# Designing a nanobody against a YprB ribonuclease H-like protein

The target is the YprB ribonuclease H-like domain-containing protein from Nitrosopumilus.

Target sequence: MGGRKIKLPHYYFDIETTGLDPKVDEILTIQYQKISVHTGEAVGPLTILSSWEYSEEDIVKEIAVNMLDEYPWNFVPVGNNLTFEFKFLSEKFRKYLGTEIDVEFFVTRPHIDLKSVMILANSGKFKGCHLVLGKQGNGSEVPTWYENGEFQKIIEYVKDEANCFLNFTSEAQKVLGNRFTGGQRNV

Starting nanobody, numbered sequentially along the chain: QVQLQESGGGLVQAGDSLRLSCAASGRTSSINFMGWFRQAPGKEREFVAASGKYDFYADSVKGRFTISRNNAKNTVYLQMNSLKPEDTAVYYCVANTGTFPSPRDGNSADNYWGQGTQVTVSS

Predicted complex (target, then binder):
Amino acid sequence: MGGRKIKLPHYYFDIETTGLDPKVDEILTIQYQKISVHTGEAVGPLTILSSWEYSEEDIVKEIAVNMLDEYPWNFVPVGNNLTFEFKFLSEKFRKYLGTEIDVEFFVTRPHIDLKSVMILANSGKFKGCHLVLGKQGNGSEVPTWYENGEFQKIIEYVKDEANCFLNFTSEAQKVLGNRFTGGQRNV
Amino acid sequence: QVQLQESGGGLVQAGDSLRLSCAASGRTSSINFMGWFRQAPGKEREFVAASGKYDFYADSVKGRFTISRNNAKNTVYLQMNSLKPEDTAVYYCVANTGTFPSPRDGNSADNYWGQGTQVTVSS
């Protein structure tokens, strides 16, 4: 049992936006949830940071505490197509924090992007991966809900997406064993 | 345990300035951020400002309030300029010791609170 105290806490990580272009679109929500590196199941509650309650600037600053932690292994993001999240964070960190951080900064830090695993589970098809998650939709309605002030629909969608993702990570852990743990011994 | 002591509240006129202080004692090495919430009569407690790795401000105070710290004294300051009657509230100092800080979350179990200091802004 040595005195090893290094942990690699994994967090489901996802955002919702008004569109696909970080330079013109806004982040509407940032959500995260601690998950077990051993089982892929939720360990703590889902946290949802919404821009209609706090502003885009402040939810971006709040997540920056973790995403720019001096010790990058204190927050290991786990998600689907995390490059999308990293592109938005890169632009918004530049805009609000004045930092010169690009996508390469994020992809060289600990993270787990399950996109390619989901493509394989979807018989190699890039489109339709939301069906692998068991989701009823793909988030295309979120910008319309935001414009119409239907914030509760966005929250319900975000909760459902997180639950579907955690079901997937739990199933993947059963098949792949400890492949998601980063199980490096540090002696 | 972290203990917090606020000071600097009082009665001022609209347009005046006031500076709040909050000194932390106890297990201060575990503090990730310090900040301020306020509660007006009949309203819910609301976030004002926090200082940690980054500084955060409520929209209603941006440009008027400045948070700062003296780490050697474990003390946070809130410089409040251009005060408005709407700023009238009890101001509570908060310190958070959590490993995953959320400065705007007034309900975190890792928050430690001061007793509050009254700020009253008259017309």
């Amino acid at each position: 049992m040595g005195g090893r105290k290094i942990k690699l806490p994994h967090y489901y990580f996802d955002i919702e936006t008004t569109g696909l272009d970080p330079k013109v679109d806004e982040i509407l929500t940032i959500q995260y949830q601690k998950i077990s590196v051993h089982t892929g199941e939720a360990v703590g509650p889902l946290t949802i940071l919404s821009s209609w309650e706090y502003s885009e600037e402040d939810i971006v600053k709040e997540i920056a505490v973790n995403m720019l932690d001096e010790y990058p292994w204190n927050f290991v993001p786990v998600g689907n197509n995390l490059t999308f999240e990293f592109k938005f964070l890169s632009e918004k960190f530049r805009k609000y924090l004045g930092t010169e951080i690009d996508v390469e900064f994020f992809v060289t830090r600990p993270h787990i992007d399950l996109k390619s695993v989901m493509i394989l589970a979807n018989s190699g098809k890039f489109k339709g991966c939301h069906l692998v998650l068991g989701k009823q939709g793909n988030g295309s309605e979120v910008p319309t809900w935001y414009e119409n002030g239907e914030f509760q629909k966005i929250i319900e969608y975000v909760k459902d997406e997180a639950n579907c993702f955690l079901n997937f990570t739990s199933e993947a852990q059963k098949v792949l064993g400890n492949r998601f743990t980063g199980g490096q011994r540090n002696v | 345990q972290v203990q917090l002591q606020e000071s600097g509240g009082g009665l001022v006129q609209a347009g005046d300035s006031l500076r709040l202080s909050c000194a932390a004692s106890g297990r201060t090495s575990s503090i990730n951020f310090m900040g301020w919430f306020r509660q007006a009569p009949g309203k819910e407690r609301e976030f004002v400002a926090a200082s940690g790795k980054y500084d955060f401000y409520a929209d209603s105070v941006k440009g008027r309030f400045t948070i700062s710290r003296n780490n050697a004294k474990n003390t946070v300051y809130l410089q409040m300029n251009s005060l408005k009657p709407e700023d009238t509230a009890v101001y509570y100092c908060v310190a958070n010791t959590g490993t995953f800080p959320s400065p705007r979350d007034g309900n975190s179990a890792d928050n430690y609170w001061g007793q509050g200091t009254q700020v009253t802004v008259s017309s």

All structures are models, and every effect on binding is predicted from them rather than measured.

1. Histidine in place of the nanobody's Tyr54, in CDR2, is predicted to impair binding severely. The tyrosine lies against the target's Ala64, Val65 and Leu97, whereas the candidate cannot be placed reliably. A smaller, more polar ring probably covers this hydrophobic patch poorly. The starting design remains the incumbent, the design to beat.

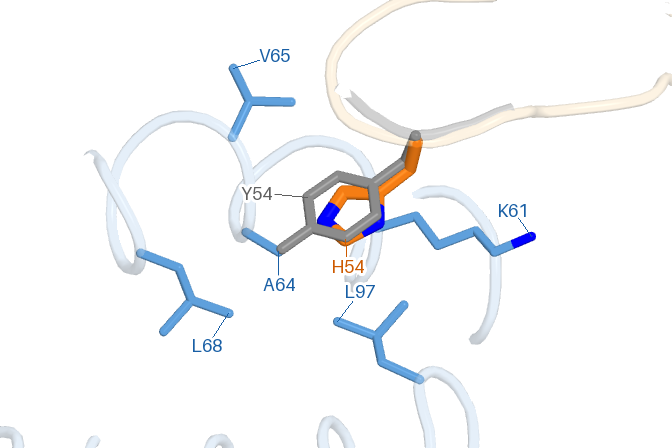
Histidine (orange) in place of Tyr54 (gray), overlaid on the earlier pose near target residues (blue) including Ala64, Val65 and Leu97. Only one of the repeated predictions is pictured each time, with dashes for its possible hydrogen bonds; the text counts only contacts that most of the models share.

2. With glycine in place of Thr99 and asparagine in place of Asp105, both in CDR3, computed binding goes down. Neither original residue touches the target steadily, so lost contacts do not explain the result, and the candidate's pose is uncertain. A change in loop shape is possible, but neither substitution can be singled out. Both are dropped.

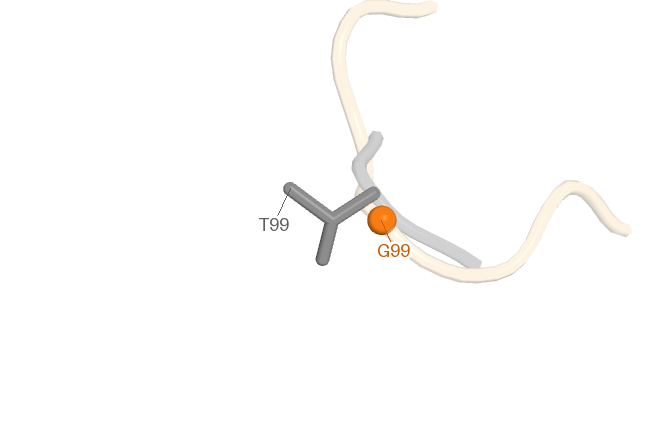
Glycine in place of Thr99, with no target residue close enough to show.

3. Methionine in place of the nanobody's Tyr54 underperforms badly in silico and is discarded. No dependable pose emerges. Methionine is hydrophobic but flexible, which suggests that the target's Ala64, Val65 and Leu97 are better served by tyrosine's broad, rigid ring.

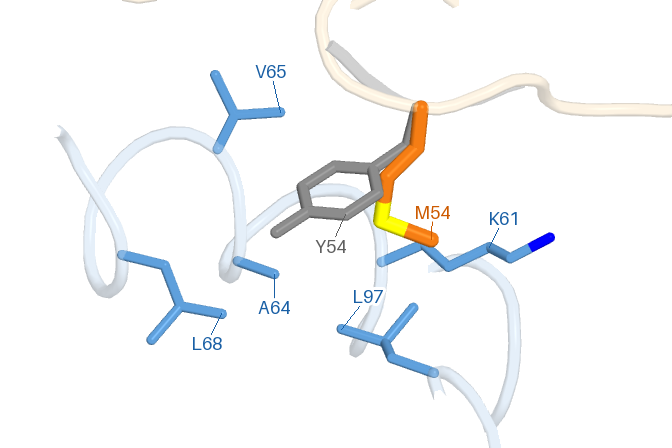
Methionine in place of Tyr54, overlaid on the earlier pose near the target's Ala64, Val65 and Leu97.

4. Serine in place of Pro103, in CDR3, sends computed binding sharply down. Proline rests against the target's Glu62, while the serine candidate has no trustworthy placement. The small polar side chain may offer too little surface to the glutamate's carbon stem. Proline stays.

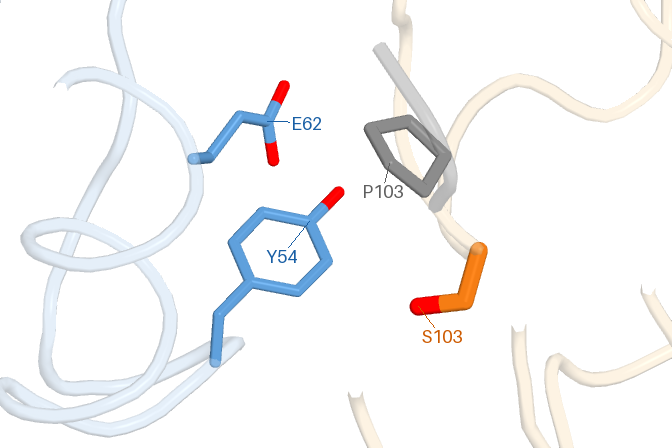
Serine in place of Pro103, overlaid on the earlier pose beside the target's Tyr54 and Glu62.

5. Asparagine in place of Asp59, in CDR2, together with histidine in place of Pro101, in CDR3, is predicted to improve binding. Asp59 sits near the like charge of the target's Asp58; neutral Asn59 removes that pairing and hydrogen-bonds to the backbone of target Glu53. His101 keeps proline's contact with target Val65 and adds a backbone hydrogen bond to Asn66, plausibly because it has the backbone NH that proline lacks.

Neighbors shift too. The nanobody's Ser102 gains a hydrogen bond to target Tyr32, its Tyr54 trades Ala64 for Lys61, and its Lys53 meets Val65, while hydrogen bonds from Lys53 to target Leu68 and from Asp55 to target Lys61 disappear. The credit cannot be divided, and both substitutions enter the new incumbent.

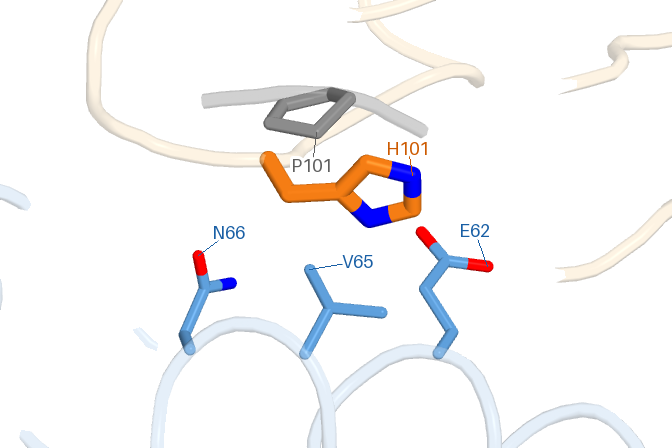
Histidine in place of Pro101, with the target's Glu62, Val65 and Asn66.

6. Isoleucine in place of Pro103 leaves computed binding about level. It leans on the target's Glu62 as proline does, although the nanobody's Lys53 slips off Val65. Proline's ring thus seems dispensable if another nonpolar side chain maintains the contact. The incumbent stands.

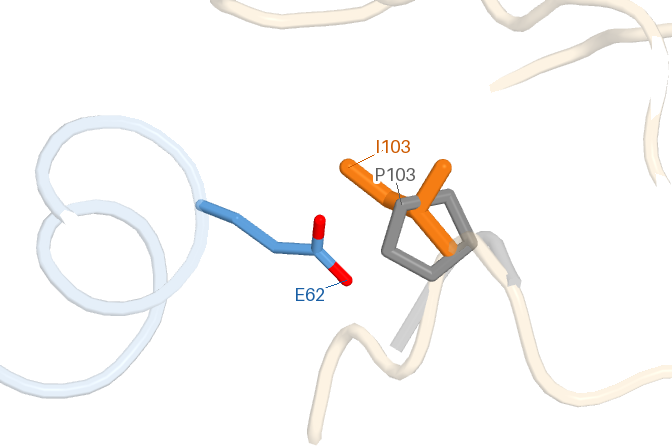
Isoleucine in place of Pro103, beside the target's Glu62.

7. With isoleucine in place of His101, the candidate roughly ties the incumbent in silico. The contact with target Val65 and the backbone hydrogen bond to Asn66 both survive, while the nanobody's Lys53 again leaves Val65. Neither surviving interaction appears to need histidine's ring, but without a gain, His101 is retained.

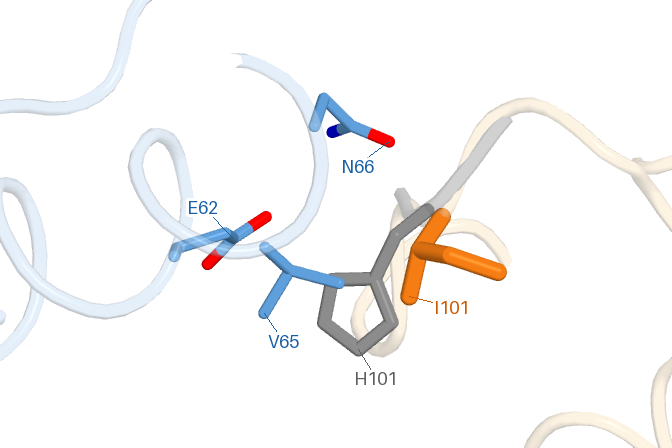
Isoleucine in place of His101, with the target's Glu62, Val65 and Asn66.

8. Leucine in place of the nanobody's Tyr54, combined with methionine in place of Phe100 in CDR3, is predicted to impair binding. Leucine keeps the target's Lys61 and Val65 but no longer reaches Leu97. Methionine preserves phenylalanine's contacts with target Tyr11, Tyr32, Asn66 and Phe75, though neighboring Ser102 now touches Tyr32 without a hydrogen bond. Losing Leu97 fits the earlier results at position 54, but either substitution could be responsible. Neither is kept.

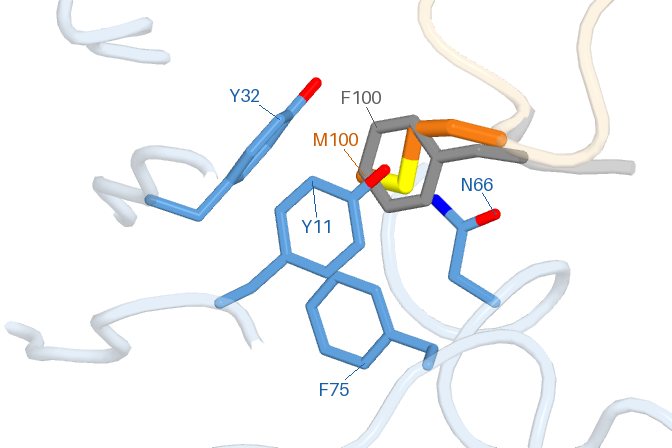
Methionine in place of Phe100, among the target's Tyr11, Tyr32, Asn66 and Phe75.

9. Computed binding goes down with arginine in place of Tyr57, in CDR2. Neither side chain makes a lasting contact with the target, so the interface offers no direct explanation. Tyrosine may help support the loop, and it is retained.

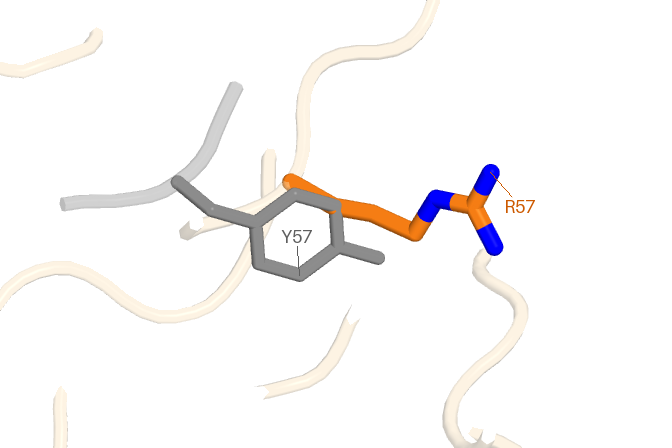
Arginine in place of Tyr57, with no target residue close enough to show.

10. Alanine in place of Phe100 underperforms in silico and is set aside. Its methyl group still meets the target's Tyr11 and Phe75, but contact with Tyr32 and Asn66 is lost. A new hydrogen bond from the nanobody's Ser102 to target Glu62 does not compensate. Alanine probably leaves this aromatic cluster underfilled.

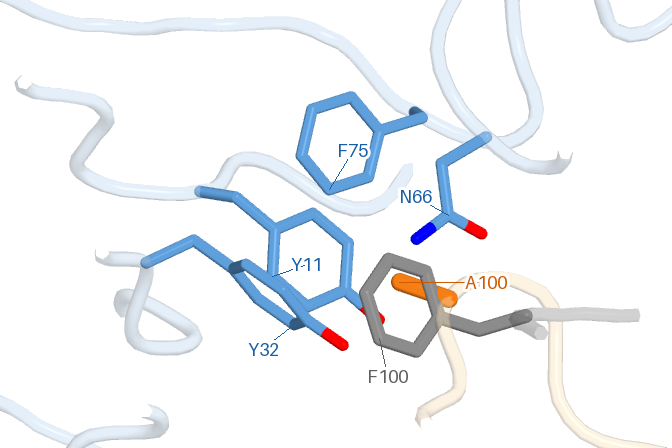
Alanine in place of Phe100, among the target's Tyr11, Tyr32, Asn66 and Phe75.

11. Arginine in place of His101 and glycine in place of Ser102 are together predicted to impair binding greatly. The original residues engage the target's Val65, Asn66 and Tyr32, but the candidate's position is too uncertain to assign contacts. Glycine removes the hydroxyl available to Tyr32, and arginine brings a long, charged side chain beside nonpolar Val65. Either could matter, and both are dropped.

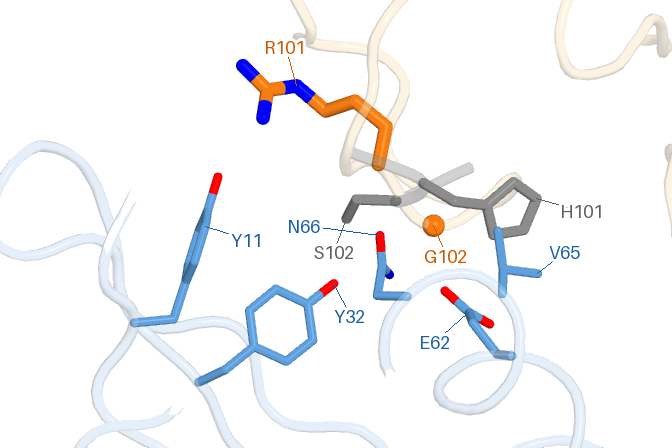
Arginine in place of His101 and glycine in place of Ser102, near the target's Tyr32, Glu62, Val65 and Asn66.

12. Leucine in place of Phe100 outperforms the incumbent in silico and is carried forward. It gives up the target's Asn66 but holds Tyr11, Tyr32 and Phe75, and the nanobody's Phe56 gains contact with target Asp58. Unlike alanine, leucine spans the aromatic cluster, and its compact branched shape may fit more comfortably than a ring.

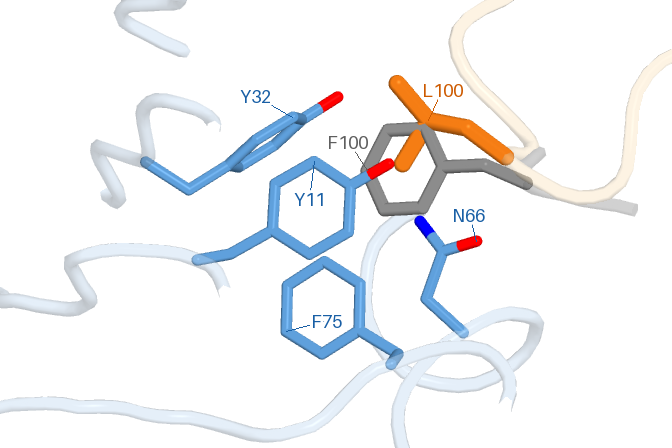
Leucine in place of Phe100, among the target's Tyr11, Tyr32, Asn66 and Phe75.

13. With valine in place of Pro103, computed binding falls steeply. Valine only grazes the target's Glu62, and the nanobody's Lys53, Phe56 and Asn59 lose their packing against target Val65, Asp58 and Glu53, respectively. Since the longer isoleucine is tolerated, albeit in an earlier incumbent, close contact with Glu62 may matter more than hydrophobicity alone. Proline is kept.

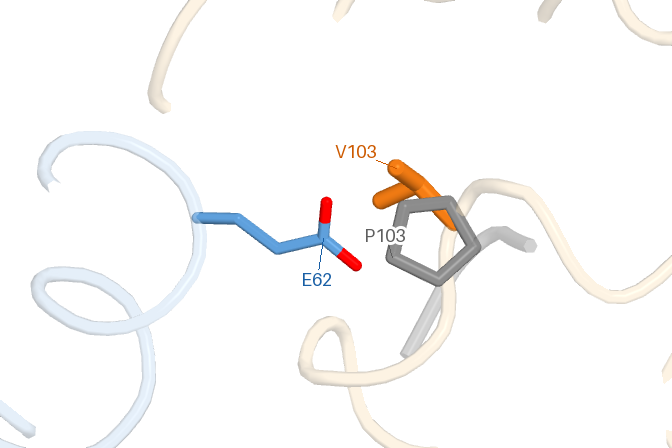
Valine in place of Pro103, beside the target's Glu62.

14. Lysine in place of Arg104, in CDR3, is predicted to improve binding and joins the incumbent. Both side chains lie against the target's Tyr54 and form a salt bridge with Glu62. Lysine's smaller charged tip may fit better, but the contacts do not explain the gain. Indeed, the nanobody's Lys53, Phe56 and Asn59 shed the same packing as in the previous candidate, suggesting that those contacts are expendable.

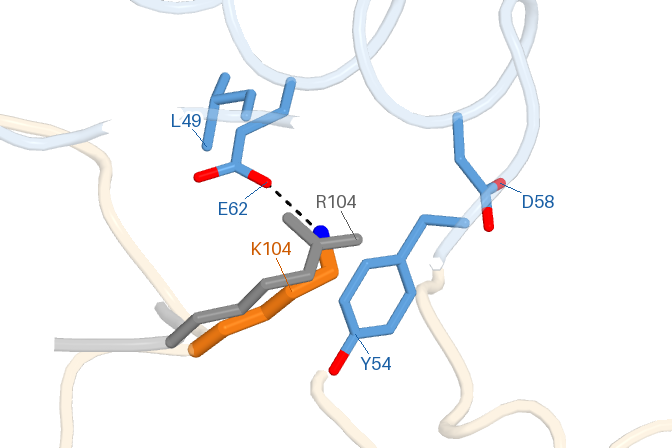
Lysine in place of Arg104, near the target's Tyr54, Asp58 and Glu62.

15. Asparagine in place of Ser102 makes little difference to computed binding. Serine's hydrogen bond to target Tyr32 gives way to glancing contact with Tyr32 and Glu62. Meanwhile, the nanobody's Lys104 gains a salt bridge with target Asp58 as framework Lys62 loses its own. These changes may offset one another, and serine stays.

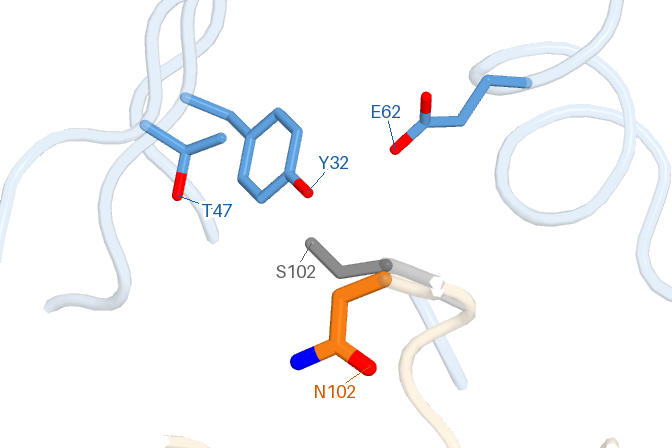
Asparagine in place of Ser102, near the target's Tyr32, Thr47 and Glu62.

16. Tryptophan in place of Leu100, with threonine in place of His101, underperforms by a wide margin in silico. The incumbent's residues meet the target's aromatic cluster, Val65 and Asn66, whereas the candidate settles into no reliable pose. Tryptophan may overfill a site that suits leucine, though threonine's part cannot be separated. Both are discarded.

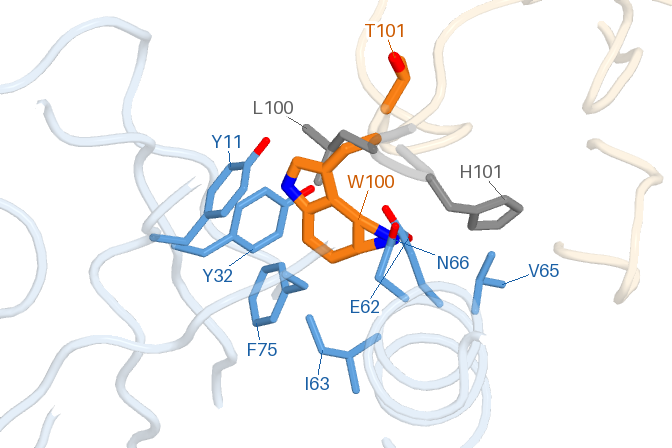
Tryptophan in place of Leu100 and threonine in place of His101, near the target's Tyr11, Tyr32, Val65, Asn66 and Phe75.

17. Tryptophan in place of Lys53, in CDR2, and asparagine in place of His101 drive computed binding far down. Lys53 only brushes the target's Val65, while His101 rests against it and hydrogen-bonds to Asn66. The candidate's placement is doubtful. Tryptophan may crowd the interface, or asparagine may cover Val65 poorly; the pairing leaves this unresolved, and the incumbent stands.

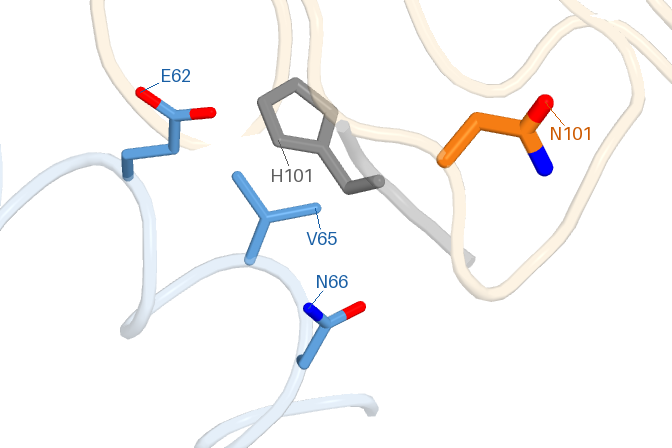
Asparagine in place of His101, with the target's Glu62, Val65 and Asn66.

The best design overall is candidate 14, which carries Asn59, Leu100, His101 and Lys104. It far outperforms the starting nanobody in silico, and its interface is modelled with confidence.

Final sequence: QVQLQESGGGLVQAGDSLRLSCAASGRTSSINFMGWFRQAPGKEREFVAASGKYDFYANSVKGRFTISRNNAKNTVYLQMNSLKPEDTAVYYCVANTGTLHSPKDGNSADNYWGQGTQVTVSS

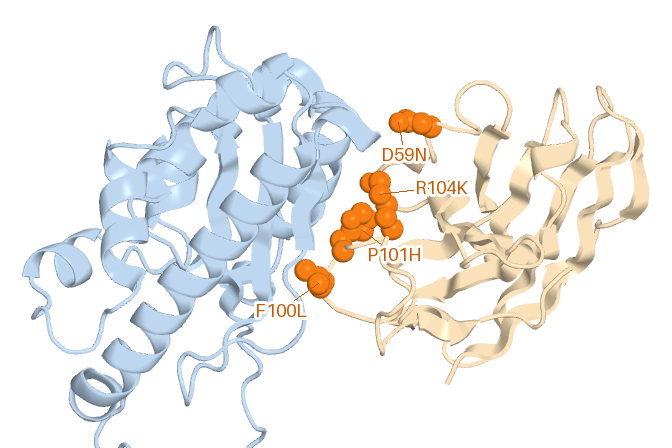
The final complex, with the target in pale blue, the nanobody in pale orange and the side chains that differ from the start as orange spheres.

Against this target, the predictions favor nonpolar packing bordered by compatible polar groups. In CDR2, they favor tyrosine at position 54, covering the target's helical Lys61, Val65 and Leu97, and neutral asparagine at 59, near acidic Glu53 and Asp58, though asparagine is tested only alongside His101. The nanobody's Phe56 against target Lys61 and Glu62, and its Lys62 paired with Asp58, persist in the final model but are never varied.

In CDR3, the predictions favor a medium-sized hydrophobic side chain, leucine, at 100 against the target's strand residues Tyr11, Tyr32 and Phe75. Position 101 accepts histidine or isoleucine, covering Val65 while its backbone bonds to Asn66, and 102 accepts serine or asparagine. Position 103 suits proline or isoleucine against the target's Glu62, and 104 suits lysine, pairing with that same glutamate.

The predictions argue against replacing the nanobody's Tyr54, shrinking 100 to alanine, or putting serine or valine at 103. On weaker evidence from paired substitutions, they also discourage a negative charge at 59, tryptophan at 53 or 100, and glycine at 99 or 102. Even residues without steady target contact, such as the nanobody's Tyr57, cannot be assumed free to change.